# Mutating a minibinder against a Micrococcales VOC family protein

The target was a VOC (vicinal oxygen chelate) family protein from Micrococcales.

Target sequence: MISESTAVATFSTDSIDDAIAFYGTTLGLQVLGPDTVGVEDAMVVRAAGGTAAFIYLKDDHVPATHTVLTLLVDDLDAVVAELGRAGVKPELLEWTDEQGIARGVEGMPPSAWVKDPAGNWVCFTEADMALAGGAAAA

The site comprised strand residues including L72, S111, W113 and W121, loops around A48–G49, T65–T67, L93–D97 and A102–P109, and a helix near the C terminus.

The starting 72-residue minibinder had no reliably modelled position on the target.

Starting sequence: GRVMQSMRQDEGKATVFLIAYDQDPDNPGVLTIRQVRRVTLPRTASREEFIAEMQAAFDELMAAVAAEDAAN

All structures, and all judgments of whether binding rose, fell or held, came from computation rather than measurement. Each trial mutated the parent, meaning the best binder so far.

## Trial 1: R8Q

R8Q was predicted to leave binding essentially unchanged. It removed a positive charge from the binder's first strand, but neither version settled on the target, so there were no contacts to compare. The starting design remained the parent.

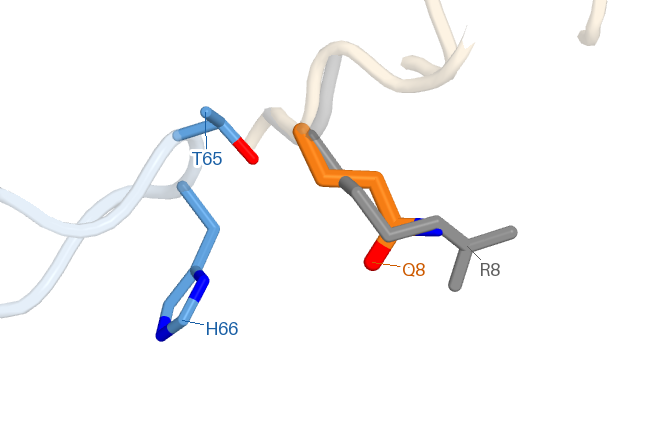
R8Q near target T65 and H66, with the old side chain in gray, the new one in orange and target residues in blue. Dashes in these pictures mark polar contacts in a single prediction; the discussion ignores those that don't recur across predictions.

## Trial 2: Q5L and V16E

Together, Q5L and V16E had little predicted effect on binding. The variant did take up a defined position: L5, on the first strand, lay against target W95, M108, S111 and W113, while E16, on the second, touched both tryptophans and hydrogen-bonded to W95. Why this brought no gain was unclear, and neither mutation was kept.

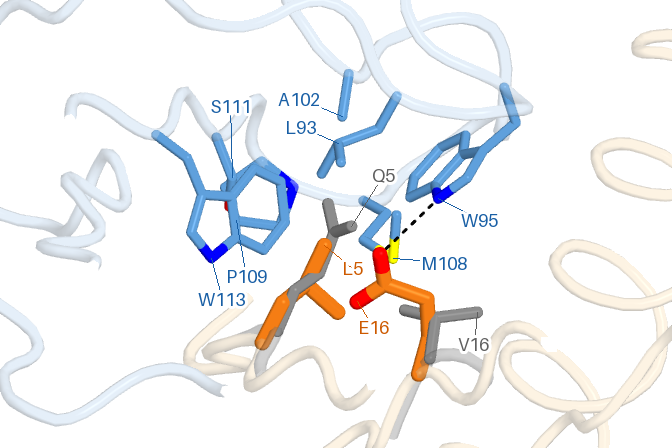
Q5L and V16E among target W95, M108, S111 and W113.

## Trial 3: Q55L

Q55L was predicted to impair binding and was dropped. Leucine removed a hydrogen-bonding amide from the binder's helix, but with neither parent nor variant reliably placed, contacts could not explain the result.

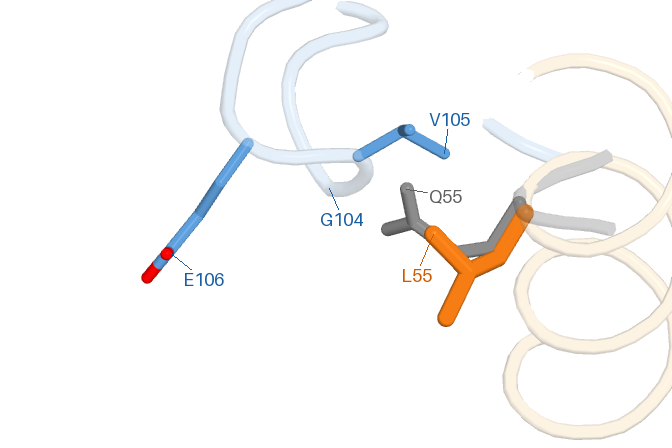
Q55L beside target G104, V105 and E106.

## Trial 4: D24S

With D24S, predicted binding stayed about level. The mutation replaced an acidic loop residue with a small neutral one that made no lasting contact with the target. The parent was retained.

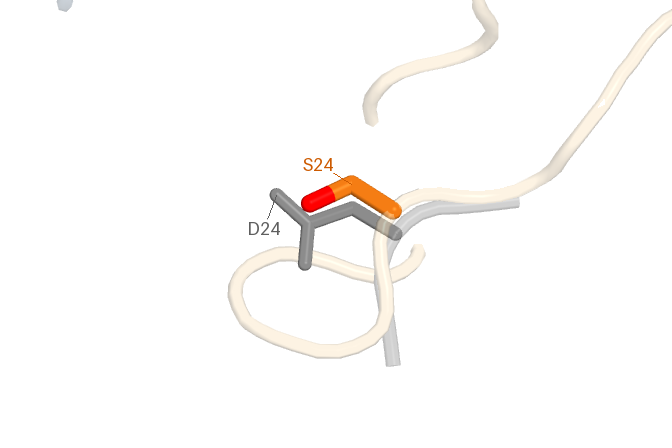
D24S, with no target residue close enough to be drawn.

## Trial 5: F58Y

F58Y was predicted to stabilize the complex. Whereas the parent had no defined placement, Y58 on the binder's helix rested against target V105, G107 and M108 and hydrogen-bonded to the G107 backbone. Tyrosine keeps the aromatic ring and adds a hydroxyl, which may have helped position this early design on the loop. The variant became the parent.

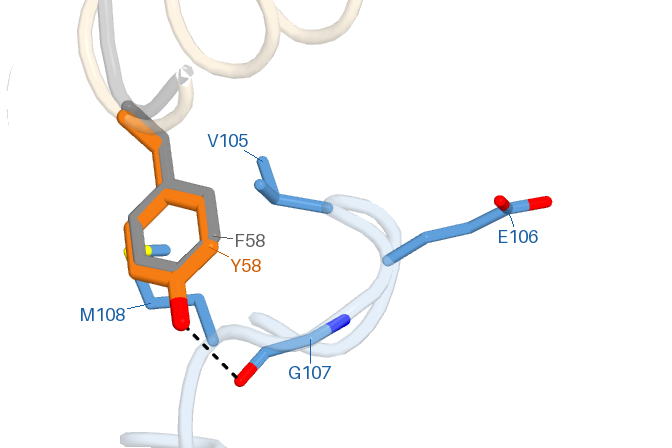
F58Y against target V105, E106, G107 and M108.

## Trial 6: Y21F and R47V

Combining Y21F with R47V was predicted to destabilize the complex severely. In the parent, Y21 on the second strand touched target L72, while R47 on the helix lay along target T96 and D97 and hydrogen-bonded to the T96 backbone. The variant could no longer be placed reliably. Valine's short, nonpolar side chain could not make that bond, but the lost tyrosine hydroxyl may also have mattered. Both were discarded.

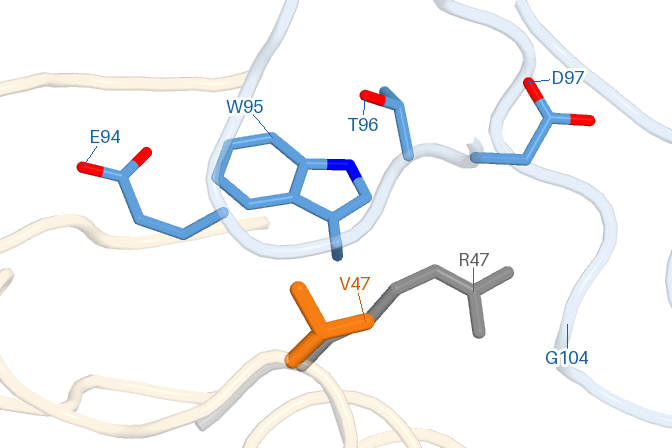
R47V beside target E94, W95, T96 and D97.

## Trial 7: Q23R and G29Y

Q23R and G29Y were jointly predicted to improve binding. Q23, on the second strand, had only grazed target L72, whereas R23 reached target M129. In the following loop, G29 had skimmed target G49, and Y29 now covered both A48 and G49. Larger side chains probably added contact at the interface edge, although their contributions could not be separated. Both were carried forward.

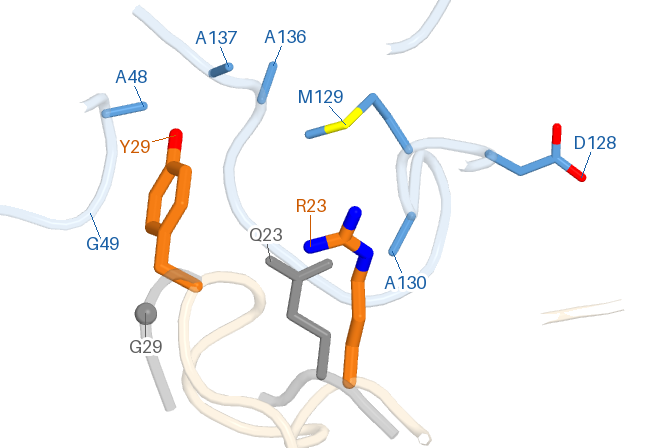
Q23R and G29Y near target A48, G49 and M129.

## Trial 8: M7P and Y58F

A large predicted loss of binding followed M7P and Y58F, and the pair was rejected. M7 had paired its backbone with target T67 and set its side chain against target W95, W113 and W121. Y58 had hydrogen-bonded to target G107. The variant had no dependable placement. Proline lacks a backbone NH and distorts strands, making it the likelier cause, although Y58 lost its hydroxyl at the same time.

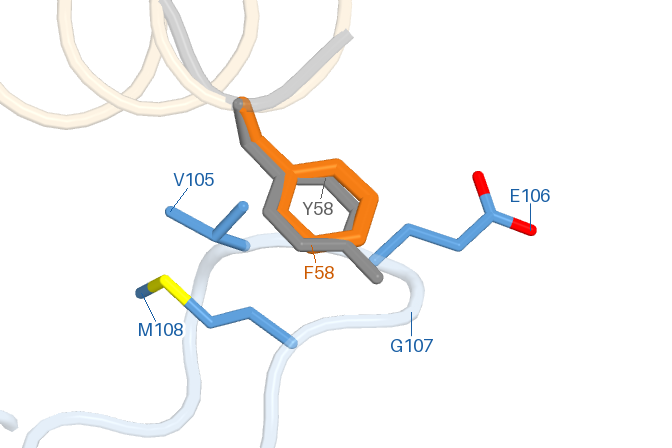
Y58F near target V105, G107 and M108, with the variant laid onto the earlier design's pose.

## Trial 9: R8H and I51A

R8H with I51A was predicted to impair binding sharply. H8 touched target H66 just as arginine had. On the helix, I51 had packed against target W95 and G104, but A51 only brushed V105, and binder Q5 also lost contact with target M108. Lost hydrophobic bulk at position 51 was a plausible cause, though it was not isolated. Neither mutation was kept.

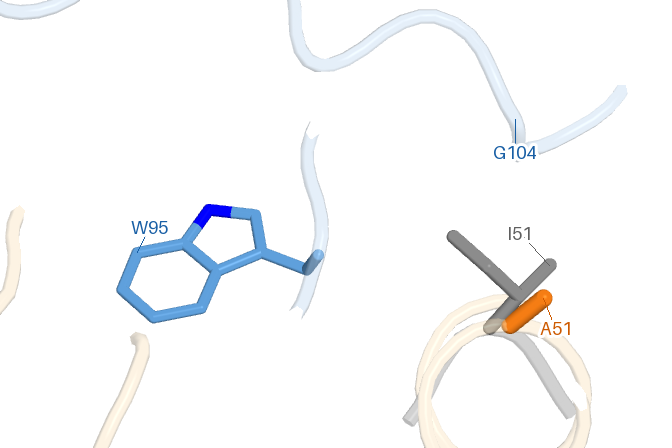
I51A near target W95 and G104.

## Trial 10: I51Y

I51Y was predicted to destabilize the complex. Tyrosine met the same target residues as isoleucine, W95 and G104, so the contacts gave no clear explanation. Alongside the alanine variant, this suggested that a medium-sized aliphatic side chain fitted best. I51 stayed.

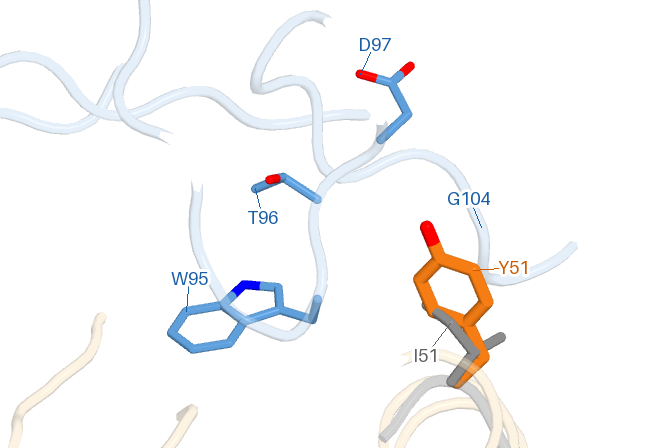
I51Y among target W95, T96, D97 and G104.

## Trial 11: L18Q and R47A

The pair L18Q and R47A was predicted to impair binding. Q18, on the second strand, still touched target M108, but put a polar amide against a nonpolar side chain. A47 gave up arginine's packing and backbone hydrogen bond at target T96 and scarcely reached E94. Target W95 gained contact with binder A14 but lost the Q5 hydrogen bond and I51 packing. Either mutation could have been responsible, and both were dropped.

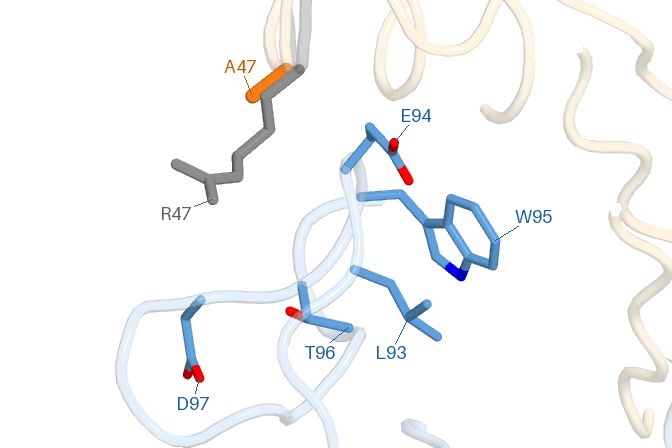
R47A near target E94, W95, T96 and D97.

## Trial 12: R8Q and Q9R

R8Q together with Q9R was predicted to stabilize the complex. Q8 kept the contact with target H66. R9 preserved the first strand's backbone bonding to target T65, and added packing against L93 and a salt bridge with E94. Binder Q5 and R47 gained hydrogen bonds to target T125 and R103 respectively, while I51 left W95 and G104. Moving the positive charge within reach of E94 plausibly helped. Both mutations entered the parent.

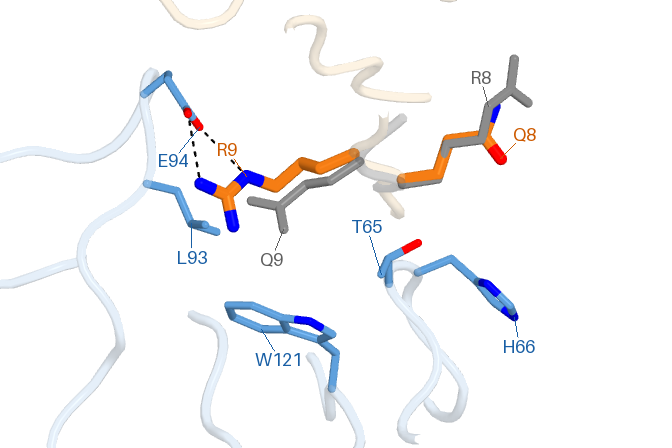
R8Q and Q9R near target T65, H66, L93 and E94.

## Trial 13: V3M, R43N and Q55W

V3M, R43N and Q55W were collectively predicted to destabilize the complex greatly. V3, on the first strand, had touched target M108, and R43, in a loop, had formed a salt bridge with target E94. Q55 had lain along target V105 and E106, hydrogen-bonding to the E106 backbone. The variant lost its defined placement. The missing charge or either bulkier side chain might have been at fault, and none was kept.

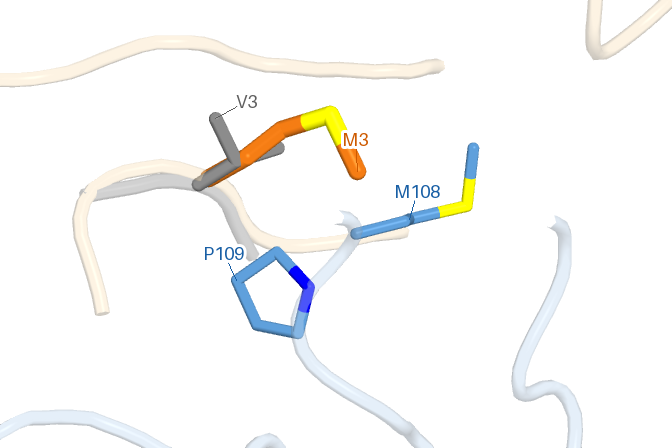
V3M beside target M108 and P109.

## Trial 14: Q8E and R47N

Predicted binding was roughly preserved with Q8E and R47N. E8 still touched target H66 and added a hydrogen bond to T65. N47 lost arginine's packing along target W95–D97 and its bond to R103, but hydrogen-bonded to the E94 and T96 backbones. Binder I51 shifted from target V105 to W95 and G104. Unlike valine or alanine, asparagine could still donate hydrogen bonds, perhaps explaining the tolerance, though E8 may have compensated. The parent stood.

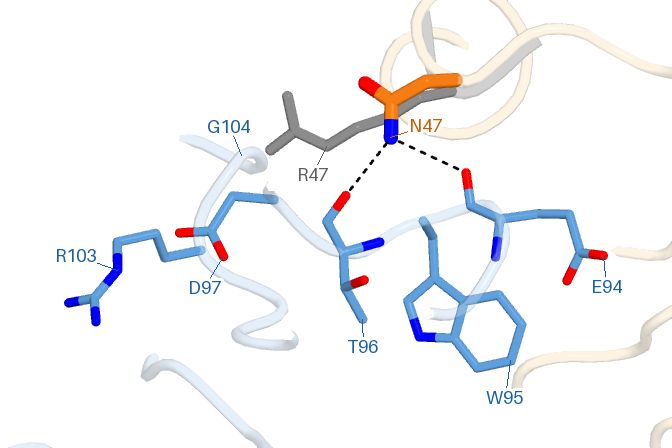
R47N near target E94, T96, D97 and R103.

## Trial 15: R9V and V16F

R9V plus V16F was predicted to impair binding severely. V9 kept the backbone bonds to target T65 but lost the L93 packing and E94 salt bridge. F16 extended from target W95 to W113, while binder Q5 lost its contacts with target W95, S111 and T125. New contacts from binder M7, A14 and R47 did not make up the difference. The lost charge, crowding by phenylalanine, or both may have been responsible. The pair was discarded.

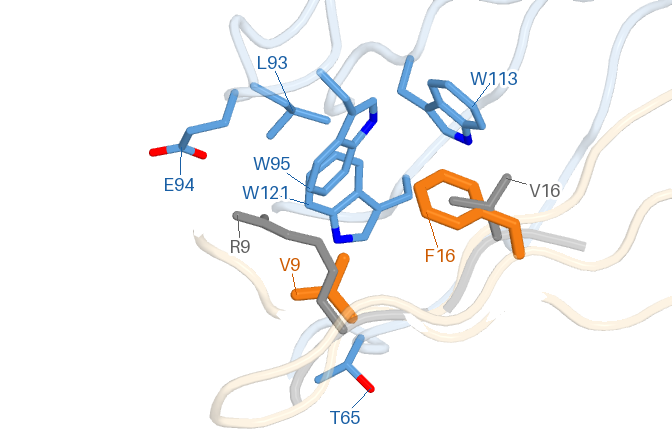
R9V and V16F near target T65, L93, E94, W95 and W113.

## Trial 16: K13E, R38E and D59K

K13E, R38E and D59K were together predicted to improve binding. These charge reversals lay on the second strand, third strand and helix, and none of the positions touched the target consistently before or after. Contacts did not explain the gain, which might have reflected charge balance within the binder. All three were carried forward.

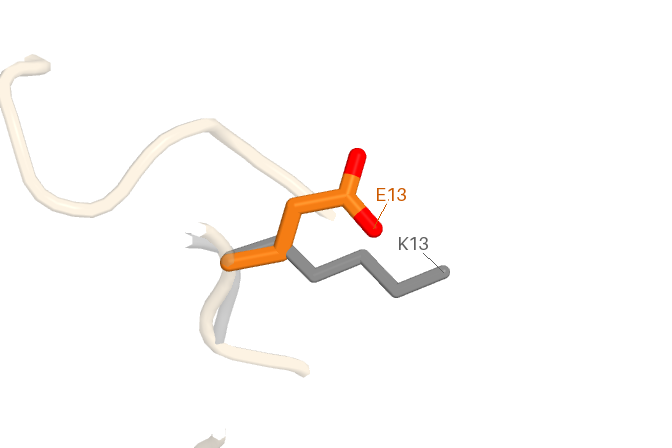
K13E, with no target residue near enough to be shown.

## Trial 17: A14L

A14L was predicted to destabilize the complex. Alanine on the second strand had only grazed target E94 and W95, and leucine packed against both. However, binder R9 lost its W95 packing and a backbone hydrogen bond to target T65, and R47 lost packing against T96. Although binder I51 regained target G104, the added bulk appeared to displace more useful contacts. A14 stayed.

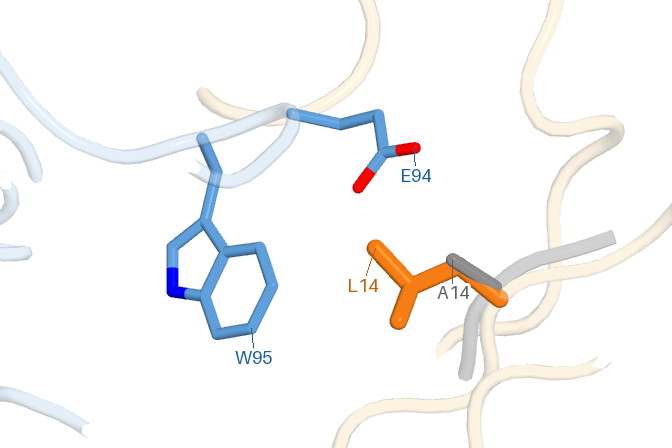
A14L against target E94 and W95.

## Trial 18: E48K and Y58F

E48K with Y58F left the predicted stability of the complex about the same. Helix position 48 made no persistent target contact with either charge. F58 kept the packing against target V105, G107 and M108 without the G107 hydrogen bond, and binder R9 lost a bond to target T65. The hydroxyl thus seemed dispensable in this more developed interface, unless K48 offset its loss. Neither mutation was adopted.

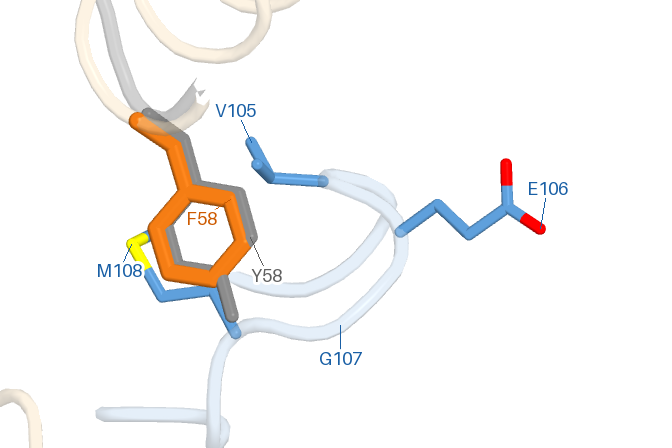
Y58F beside target V105, E106, G107 and M108.

## Trial 19: V16A

V16A was predicted to be roughly neutral for binding. Alanine still touched target W95, suggesting that a small side chain sufficed. Nearby, binder M7 gained target H66, I51 exchanged V105 for G104, and R9 and R47 lost contacts with W95 and R103 respectively. The parent was retained.

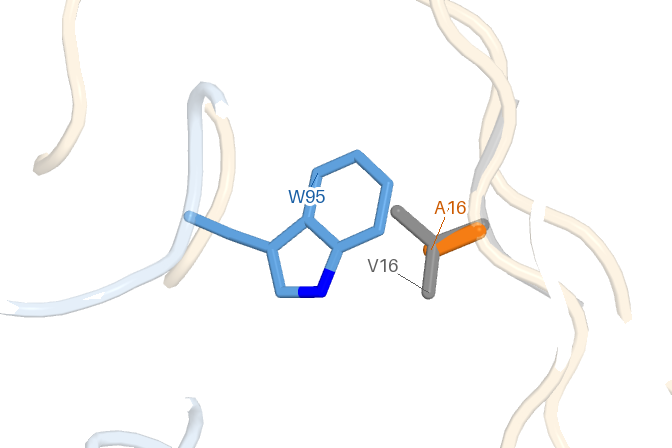
V16A beside target W95.

## The final design

The best design came from trial 16 and carried R8Q, Q9R, K13E, Q23R, G29Y, R38E, F58Y and D59K. It was predicted to bind far better than the start, with a confidently modelled interface.

Final sequence: GRVMQSMQRDEGEATVFLIAYDRDPDNPYVLTIRQVREVTLPRTASREEFIAEMQAAYKELMAAVAAEDAAN

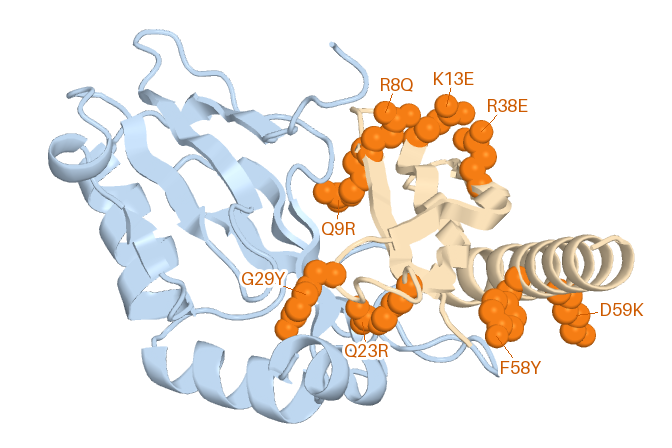
The final complex, with the target in pale blue, the binder in pale orange and side chains that differ from the start as orange spheres.

## What this target wants from a binder

The predictions favored a first strand whose backbone paired with target T65 and T67 through binder positions 9 and 7. Around target W95, they favored methionine at 7 for hydrophobic packing, glutamine at 5 for hydrogen bonds, and small residues at 14 and 16. Arginines at 9 and 43 complemented target E94.

On the helix, the favored pattern was a hydrogen-bond donor at 47 for the target T96 backbone, isoleucine at 51, glutamine at 55 and an aromatic ring at 58 against target V105–M108. Tyrosine helped there early, while phenylalanine was tolerated later. Binder V3 and L18 covered target M108, and Y21 and Y29 met target L72 and A48–G49 respectively.

Single mutations argued against leucine at 14 or 55 and tyrosine at 51. Less certainly, combined mutations argued against proline at 7, alanine at 51, short nonpolar residues at 47, phenylalanine at 16 and removing the charges facing target E94. Added bulk near target W95 was disfavored when it displaced existing contacts.